# Side-chain edits at the interface of a minibinder and a DUF86 protein

The target is a DUF86 domain-containing protein from Coriobacteriia: MKTDIYRLERVSAIGHQLLSVVAQEGINQEAIMEDFKLQWMVATPLFDIGEQVNCLSDELIASYADQPWSSIAGLRHRLVHNYEGTNWRMIGAVIEQELPLFIARVDEILQELRSA

The starting design is a helical minibinder of 73 residues: MTLKEYIDTLDPEELYKLSAAEFLKRMDEIYDEAIDIVEAAEEAGEEDIENGYPLVFKFTYIIRKRFSELRNA

Predicted structure:
Amino acid sequence: MKTDIYRLERVSAIGHQLLSVVAQEGINQEAIMEDFKLQWMVATPLFDIGEQVNCLSDELIASYADQPWSSIAGLRHRLVHNYEGTNWRMIGAVIEQELPLFIARVDEILQELRSA
Amino acid sequence: MTLKEYIDTLDPEELYKLSAAEFLKRMDEIYDEAIDIVEAAEEAGEEDIENGYPLVFKFTYIIRKRFSELRNA
Repeated sequence: MKTDIYRLERVSAIGHQLLSVVAQEGINQEAIMEDFKLQWMVATPLFDIGEQVNCLSDELIASYADQPWSSIAGLRHRLVHNYEGTNWRMIGAVIEQELPLFIARVDEILQELRSA
Repeated sequence: MTLKEYIDTLDPEELYKLSAAEFLKRMDEIYDEAIDIVEAAEEAGEEDIENGYPLVFKFTYIIRKRFSELRNA
């Protein structure tokens, strides 16, 4: 459980940094699809988030079944395909529409775990 | 099959009866299947917002949120 807290703290930090850069630079789904430099920029933090989520305990995952833990962890697999196989339209939609909700929920979960 | 047709095959009430572990596994399968449907439509040039990735995130979010609410009631 303390290892889970550490991993969720990293997810929160990485996620907030990514979302802040995306917002500050006005990076949208279309920009990511068309610019390999932006693809590289977003790929590393998403891969890192996926790695941390993959290492979360089964106990944590079952306790918070309202989140798509395995799908987020699976981003690693969607990102490590060669550049021709990565679905950047889906990745852009994740960043715009799924990730913000996930990171906000991670922060709530951290608050609950720290209070327990 | 369209994403809407796929969603219509699902019975959320049966999903809500599952254990947390079974629910998570089933929702992962649903998410992946739904993503595959959208990817196939995109490759065929048949993309639209009503059947795109945003709908996958929305309908799975609603089901996951409801599952959590029922377990915490």

The binder lays its third and fourth helices across a site of mixed character. At one end, target I61 and A62 lead into a loop running from A65 to P68. At the other are the polar target residues R78, N87 and R89, and a target helix contributes M90, A93, V94, Q97 and E98. All structures and binding effects described here are computed, and none has been measured.

## Trial 1: Y31L+E47R+P54E+R64A

Binder Y31 lies against target S71 and hydrogen-bonds to E98, while binder E47 pairs with target R89. Binder P54 meets target Q97, and binder R64 runs along target D66, Q67 and P68. With all four replaced, predicted binding is far weaker than for the starting design. No reliable placement emerges. Losing the tyrosine hydroxyl and putting arginine beside target R89 are plausible costs, but the edits cannot be separated.

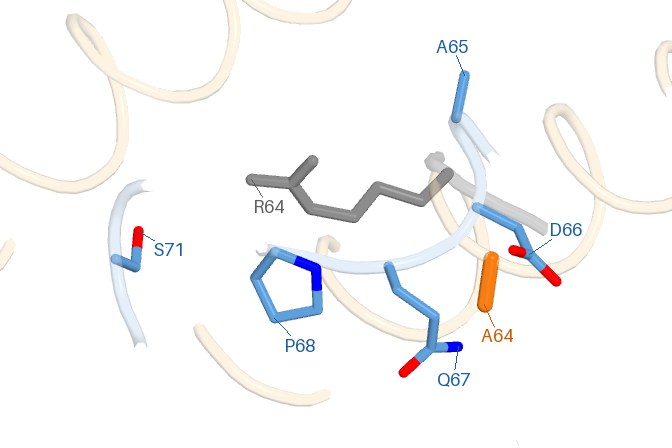
R64A overlaid on the earlier pose near target D66, Q67 and P68, with the old side chain gray, the new one orange and target residues blue. These views use one predicted model apiece and draw its polar contacts as dashes; the discussion ignores those that don't recur across predictions.

## Trial 2: L24I+E39R+E42I+Y53H

Binder L24 rests on target I61 and A65, and binder E39 and E42 form salt bridges with target R78 and R89, respectively. Binder E39 and Y53 both hydrogen-bond to target N87, and the tyrosine also covers R89 and M90. The variant is a far poorer predicted binder. It docks differently, with binder I24 against target V21, E25 and M41 and binder H53 against target F36. Binder R39 and I42 find no lasting partner, so lost charge pairing may contribute.

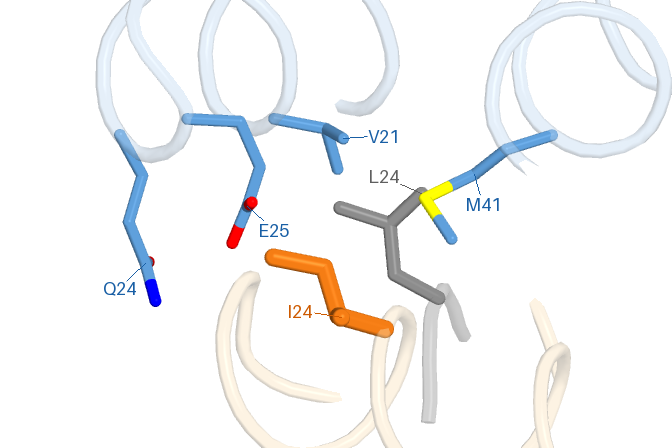
L24I with the old binder overlaid on the variant's pose, near target V21, E25 and M41.

## Trial 3: F23Q+I35L+P54V+R64A

Binder F23 only grazes target A65, as binder I35 does target R78 and M90. Binder P54 and R64 sit against target Q97 and the target loop, respectively. Predicted affinity is far lower, and the binder's position becomes uncertain. Beyond the shortened arginine, a polar residue at binder position 23 might disturb the binder's own packing.

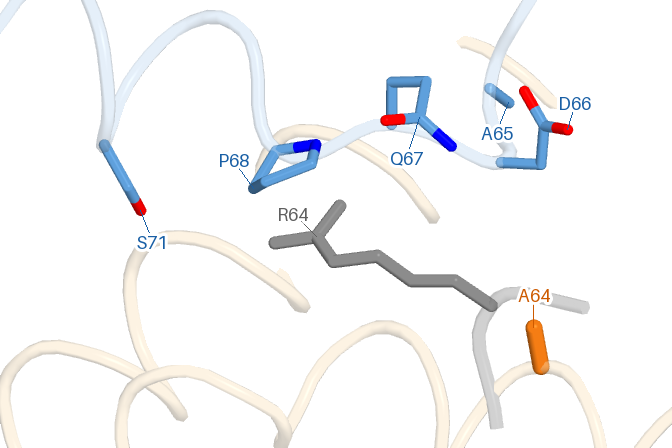
R64A overlaid on the earlier pose, beside target A65 to P68 and S71.

## Trial 4: A20L+E39I+E42K+R64K

Binder A20 touches target A62, the two glutamates engage target R78, N87 and R89, and binder R64 follows the target loop. This combination makes predicted binding far weaker, with no dependable model of the complex. Removing both acids and adding a lysine near the target's arginines is probably unfavorable, though the other edits may matter too.

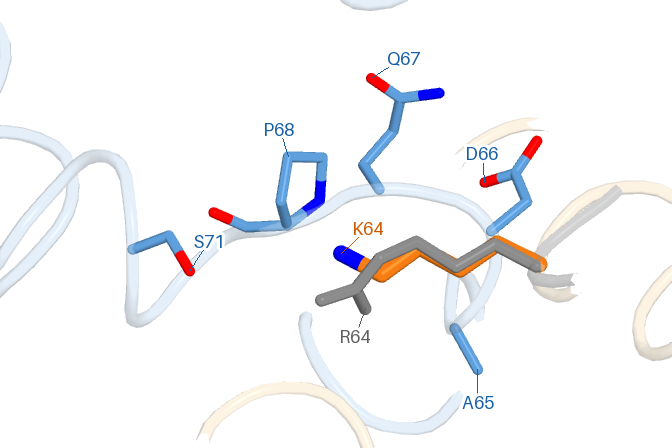
R64K overlaid on the earlier pose, beside target D66, Q67 and P68.

## Trial 5: E47W

E47, in a binder loop, forms a salt bridge with target R89. Predicted affinity is about the same, so the starting design remains the running best. The tryptophan leans on target R89, and binder Y53 gains contact with target A93. Aromatic packing against the arginine may make up for the lost charge pair.

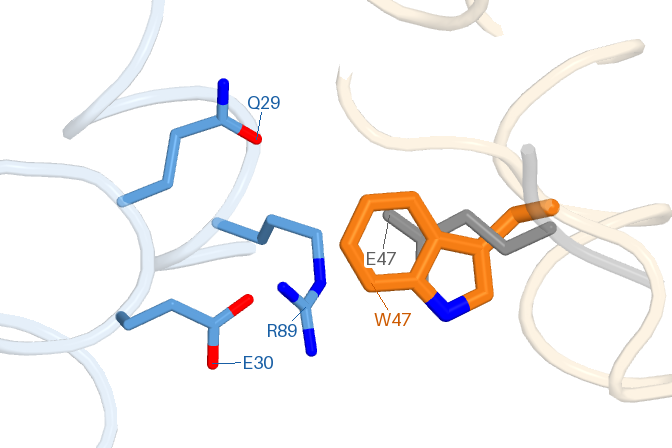
E47W with target Q29, E30 and R89.

## Trial 6: F57W

Binder F57, on the fourth helix, sits on target A93, V94 and E98. Tryptophan here gives a far poorer predicted binder that cannot be placed with confidence. The larger ring system probably does not fit against this stretch of target helix.

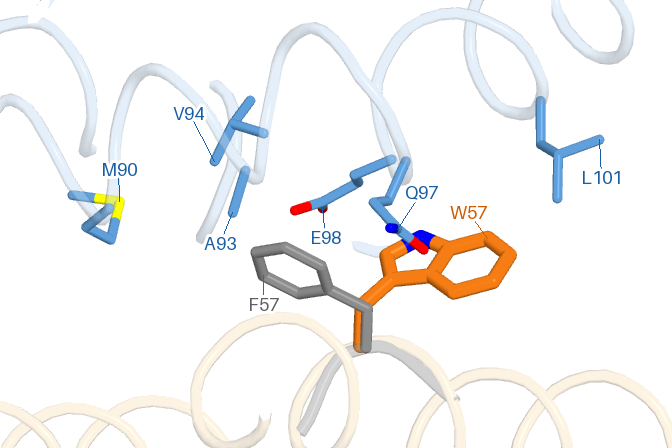
F57W with target A93, V94, Q97 and E98.

## Trial 7: Y53L

Binder Y53 hydrogen-bonds to target N87 and lies over R89 and M90. Predicted binding is far weaker with leucine, and no convincing pose results. Leucine offers neither a hydroxyl nor a flat ring, and either loss could be responsible.

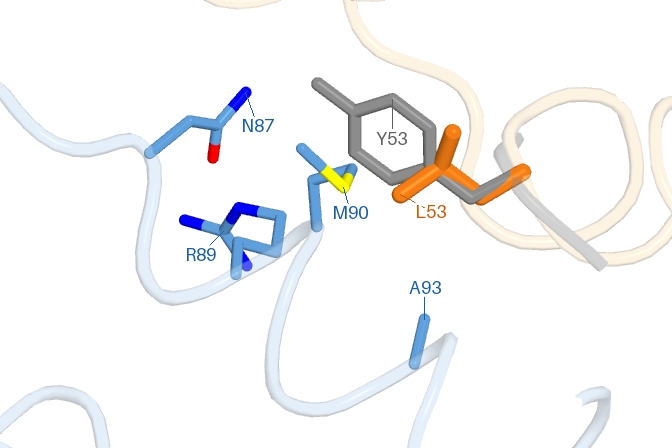
Y53L with target N87, R89, M90 and A93.

## Trial 8: A20V

Binder A20, on the third helix, faces target A62. Predicted affinity is higher, and this variant becomes the running best. Valine keeps the same partner, while contacts appear between binder I35 and target M90, binder E39 and target N87, and binder Y53 and target A93. A little more nonpolar bulk may seat the whole binder more snugly.

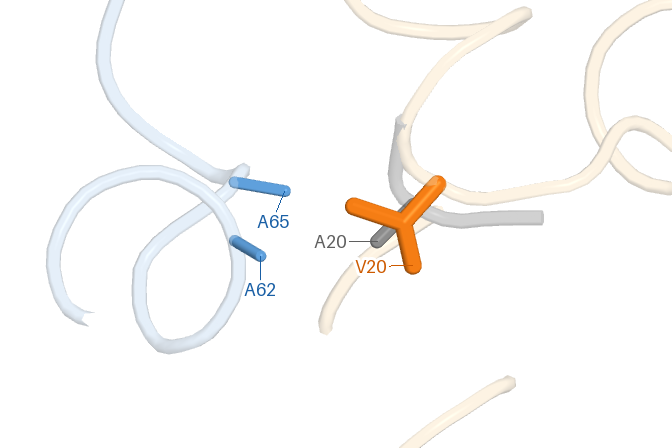
A20V with target A62 and A65.

## Trial 9: R66Q

Binder R66 is on the fourth helix but makes no persistent contact with the target. Predicted binding is essentially unchanged, and the edit is not kept. Glutamine also stays clear of the target, which probably explains the indifference.

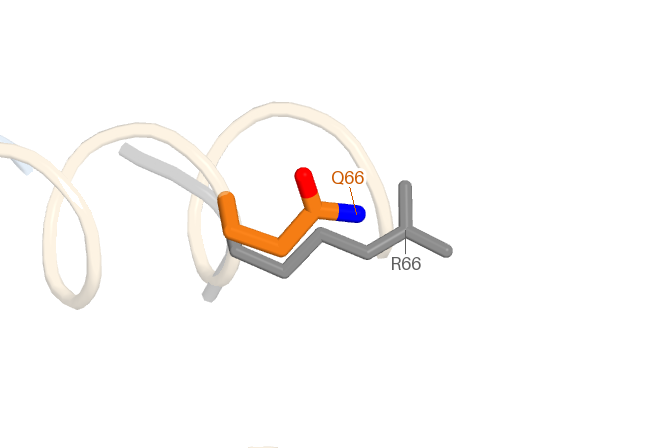
R66Q, with no target residue near enough to draw.

## Trial 10: F57Y

In the running best, binder F57 contacts target A93, V94, Q97 and E98. Adding a hydroxyl lowers predicted affinity. The ring loses target Q97, binder Y31 loses both its hydrogen bond and its packing with target E98, and binder E39 no longer presses against target N87. Binder Y61 does reach target L101. The hydroxyl may be awkward to accommodate on this partly nonpolar patch, displacing nearby groups.

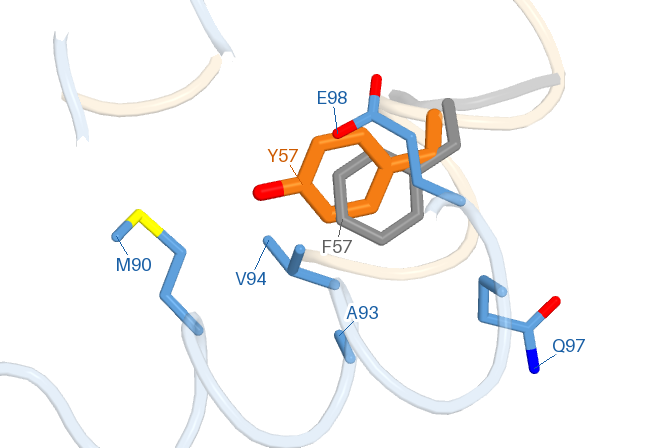
F57Y with target A93, V94, Q97 and E98.

## Trial 11: V20A+I49V+G52L+S68V

Binder V20 touches target A62 and binder S68 touches target D66, whereas binder I49 and G52 have no regular target partner. The result is a far poorer predicted binder. The pose shifts, leaving binder A20 just brushing target A62 and binder V49 brushing target R89. Binder V68 meets target A65 and D66, but binder L52 finds no target partner. Undoing A20V probably costs something, and bulk in place of glycine may add to it.

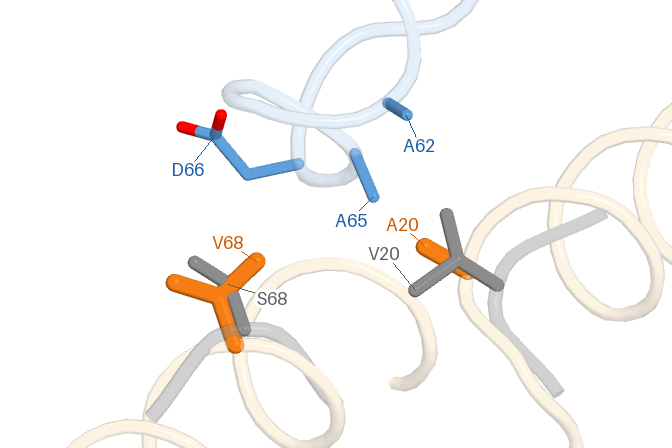
S68V and V20A with target A62, A65 and D66.

## Trial 12: I7L+I49V+E50A+S68V

Of these binder residues, only S68 consistently touches the target, at D66. Predicted binding is stronger, and all four edits join A20V in the running best. Binder V68 covers target A65 and D66, the backbone of binder A50 hydrogen-bonds to target Q29, binder V49 grazes target R89, and binder Y61 gains target L101.

Added nonpolar contact and the backbone bond could both help, but no edit is isolated. Since I49V and S68V also appear in trial 11, the loss there more likely comes from V20A or G52L.

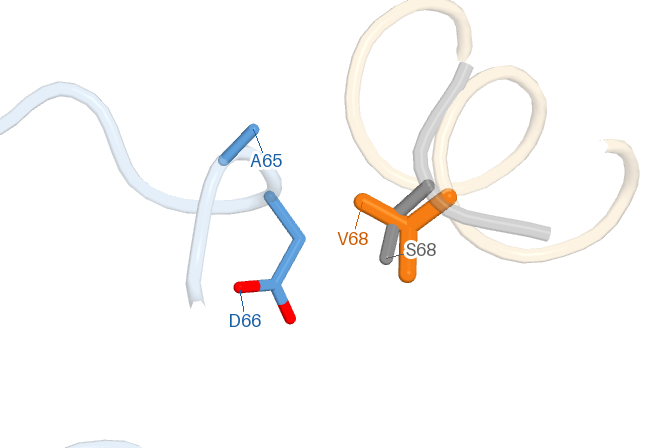
S68V with target A65 and D66.

## Trial 13: F57L

Binder F57 still spans target A93, V94, Q97 and E98. With leucine, predicted affinity hardly moves, and phenylalanine stays. Leucine retains all those partners except Q97, and binder P54 gains target A93. Binder Y31 lets go of target E98, and binder E39 loses its salt bridge to target R78. A compact hydrophobe seems sufficient here, though the contacts do not explain why the polar losses cost so little.

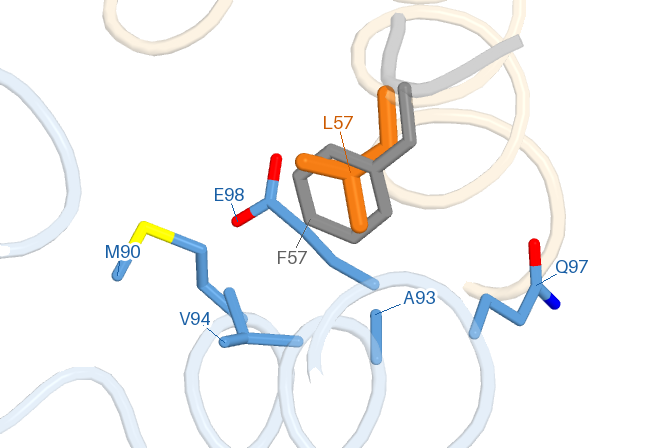
F57L with target A93, V94, Q97 and E98.

## Trial 14: L15I

Binder L15 belongs to the second helix and has no stable target contact. The variant is a comparable predicted binder and is not carried forward. Isoleucine likewise stays off the interface, and the binder presumably absorbs this conservative swap.

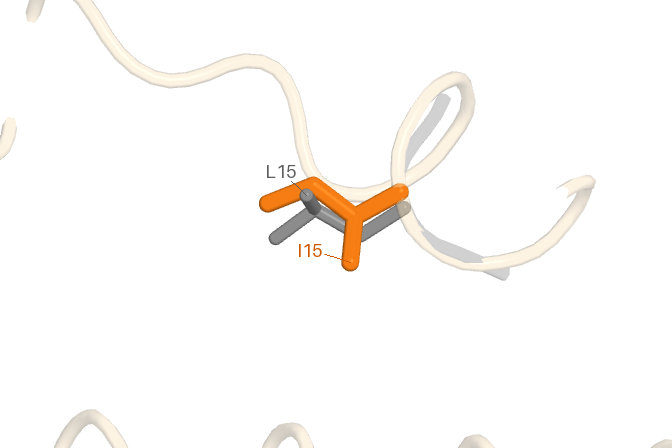
L15I, with no target residue close enough to show.

## Trial 15: D36A+E42Q+N51E+I62D

Binder E42 lies against target R89 in a salt bridge, while binder D36, N51 and I62 make no sustained target contact. Predicted affinity is higher, making this the running best. Binder Q42 stays against target R89 and now hydrogen-bonds to target N87, while binder E39 loses its packing on that asparagine. The amide may suit this polar cluster, but the other three edits, still out of contact, could act through charge or helix stability.

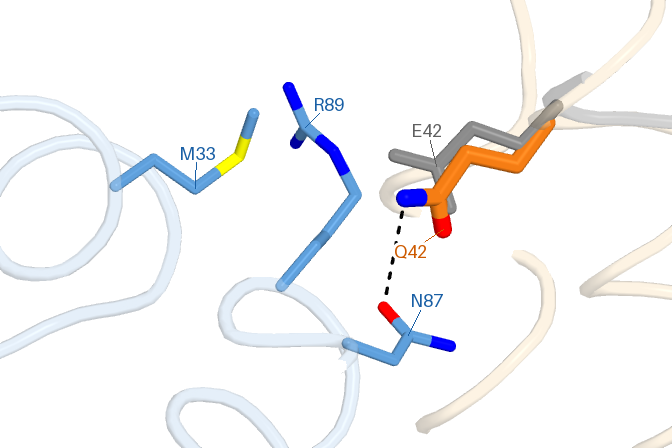
E42Q with target M33, N87 and R89.

## Trial 16: V20H

Binder V20 rests on target A62. Histidine makes a poorer predicted binder, so valine is retained. The ring only skims target A62 and A65, and binder K65 loses its packing against target D66. This spot seems to prefer a compact nonpolar group, fuller than alanine but without histidine's size and polarity.

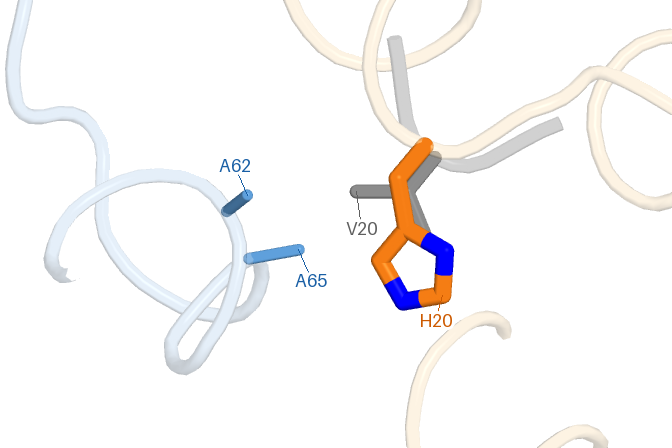
V20H with target A62 and A65.

## Trial 17: Y31D+E39Q+A50R+Y53F

Binder Y31 engages target S71 and E98, binder E39 engages target R78 and N87, and the binder A50 backbone bonds to target Q29. Binder Y53 hydrogen-bonds to target N87 and covers R89, M90 and A93. Predicted binding is far weaker, and the edits are dropped. There is no trustworthy pose to inspect, but an acid near target E98, a missing salt bridge and a missing hydroxyl at binder position 53 could all contribute.

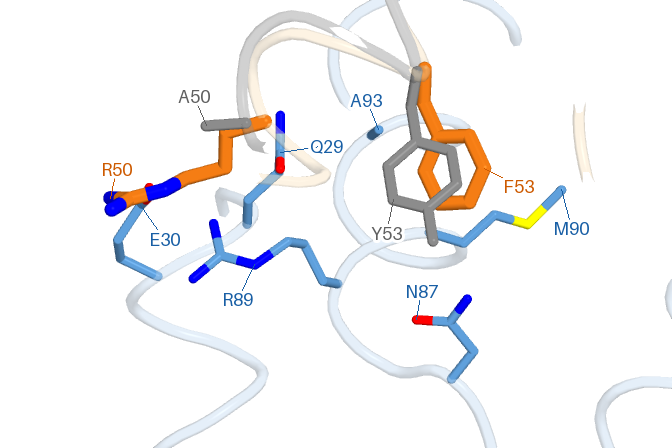
Y53F and A50R overlaid on the earlier pose, near target Q29, E30, N87 and R89.

## The final design and what the target wants

The overall best comes from trial 15 and carries I7L+A20V+D36A+E42Q+I49V+E50A+N51E+I62D+S68V. Its predicted binding is far stronger than that of the starting design, and its interface is modelled with confidence.

Its sequence is: MTLKEYLDTLDPEELYKLSVAEFLKRMDEIYDEAIAIVEAAQEAGEEDVAEGYPLVFKFTYDIRKRFVELRNA

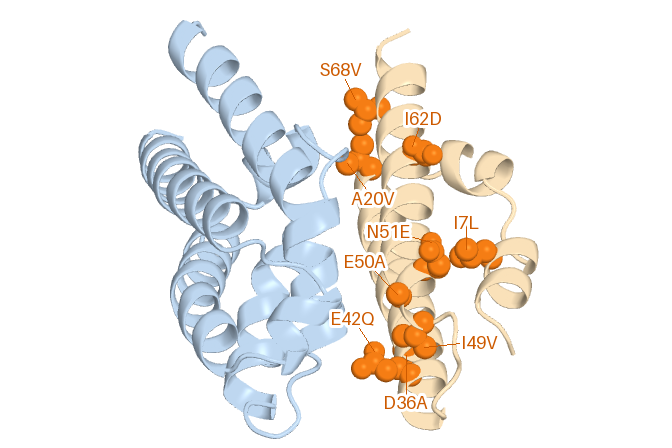
The whole final complex, with the target pale blue, the binder pale orange and side chains that differ from the start shown as orange spheres.

The clearest preferences come from single edits. At binder position 57, the predictions favor phenylalanine or leucine against target A93 and V94, with tyrosine poorer and tryptophan far poorer. At binder position 53, they strongly favor tyrosine over leucine, probably because it can bond to target N87 while covering R89 and M90. At binder position 20, facing target A62, they favor valine over both alanine and histidine.

The remaining preferences rest largely on grouped edits and are less certain. Around target R78, N87 and R89, the predictions favor acidic or amide partners such as binder E39 and Q42. Not every salt bridge appears necessary, since binder position 47 tolerates tryptophan. The favored design also keeps binder Y31 against target S71 and E98, binder L24 against target I61 and A65, and binder P54 against target Q97. It places binder A50 by target Q29 and lines the target loop with binder R64, K65, F67 and V68.

Every combination that puts a positive charge at binder position 39, 42 or 47, or replaces binder Y31 or R64, has far lower predicted affinity, so these changes are best avoided, although none is tested alone. Overall, the predictions favor modest nonpolar additions near target A62 and A65, a closely fitting hydrophobe on the target helix, and hydrogen-bonding partners around target N87.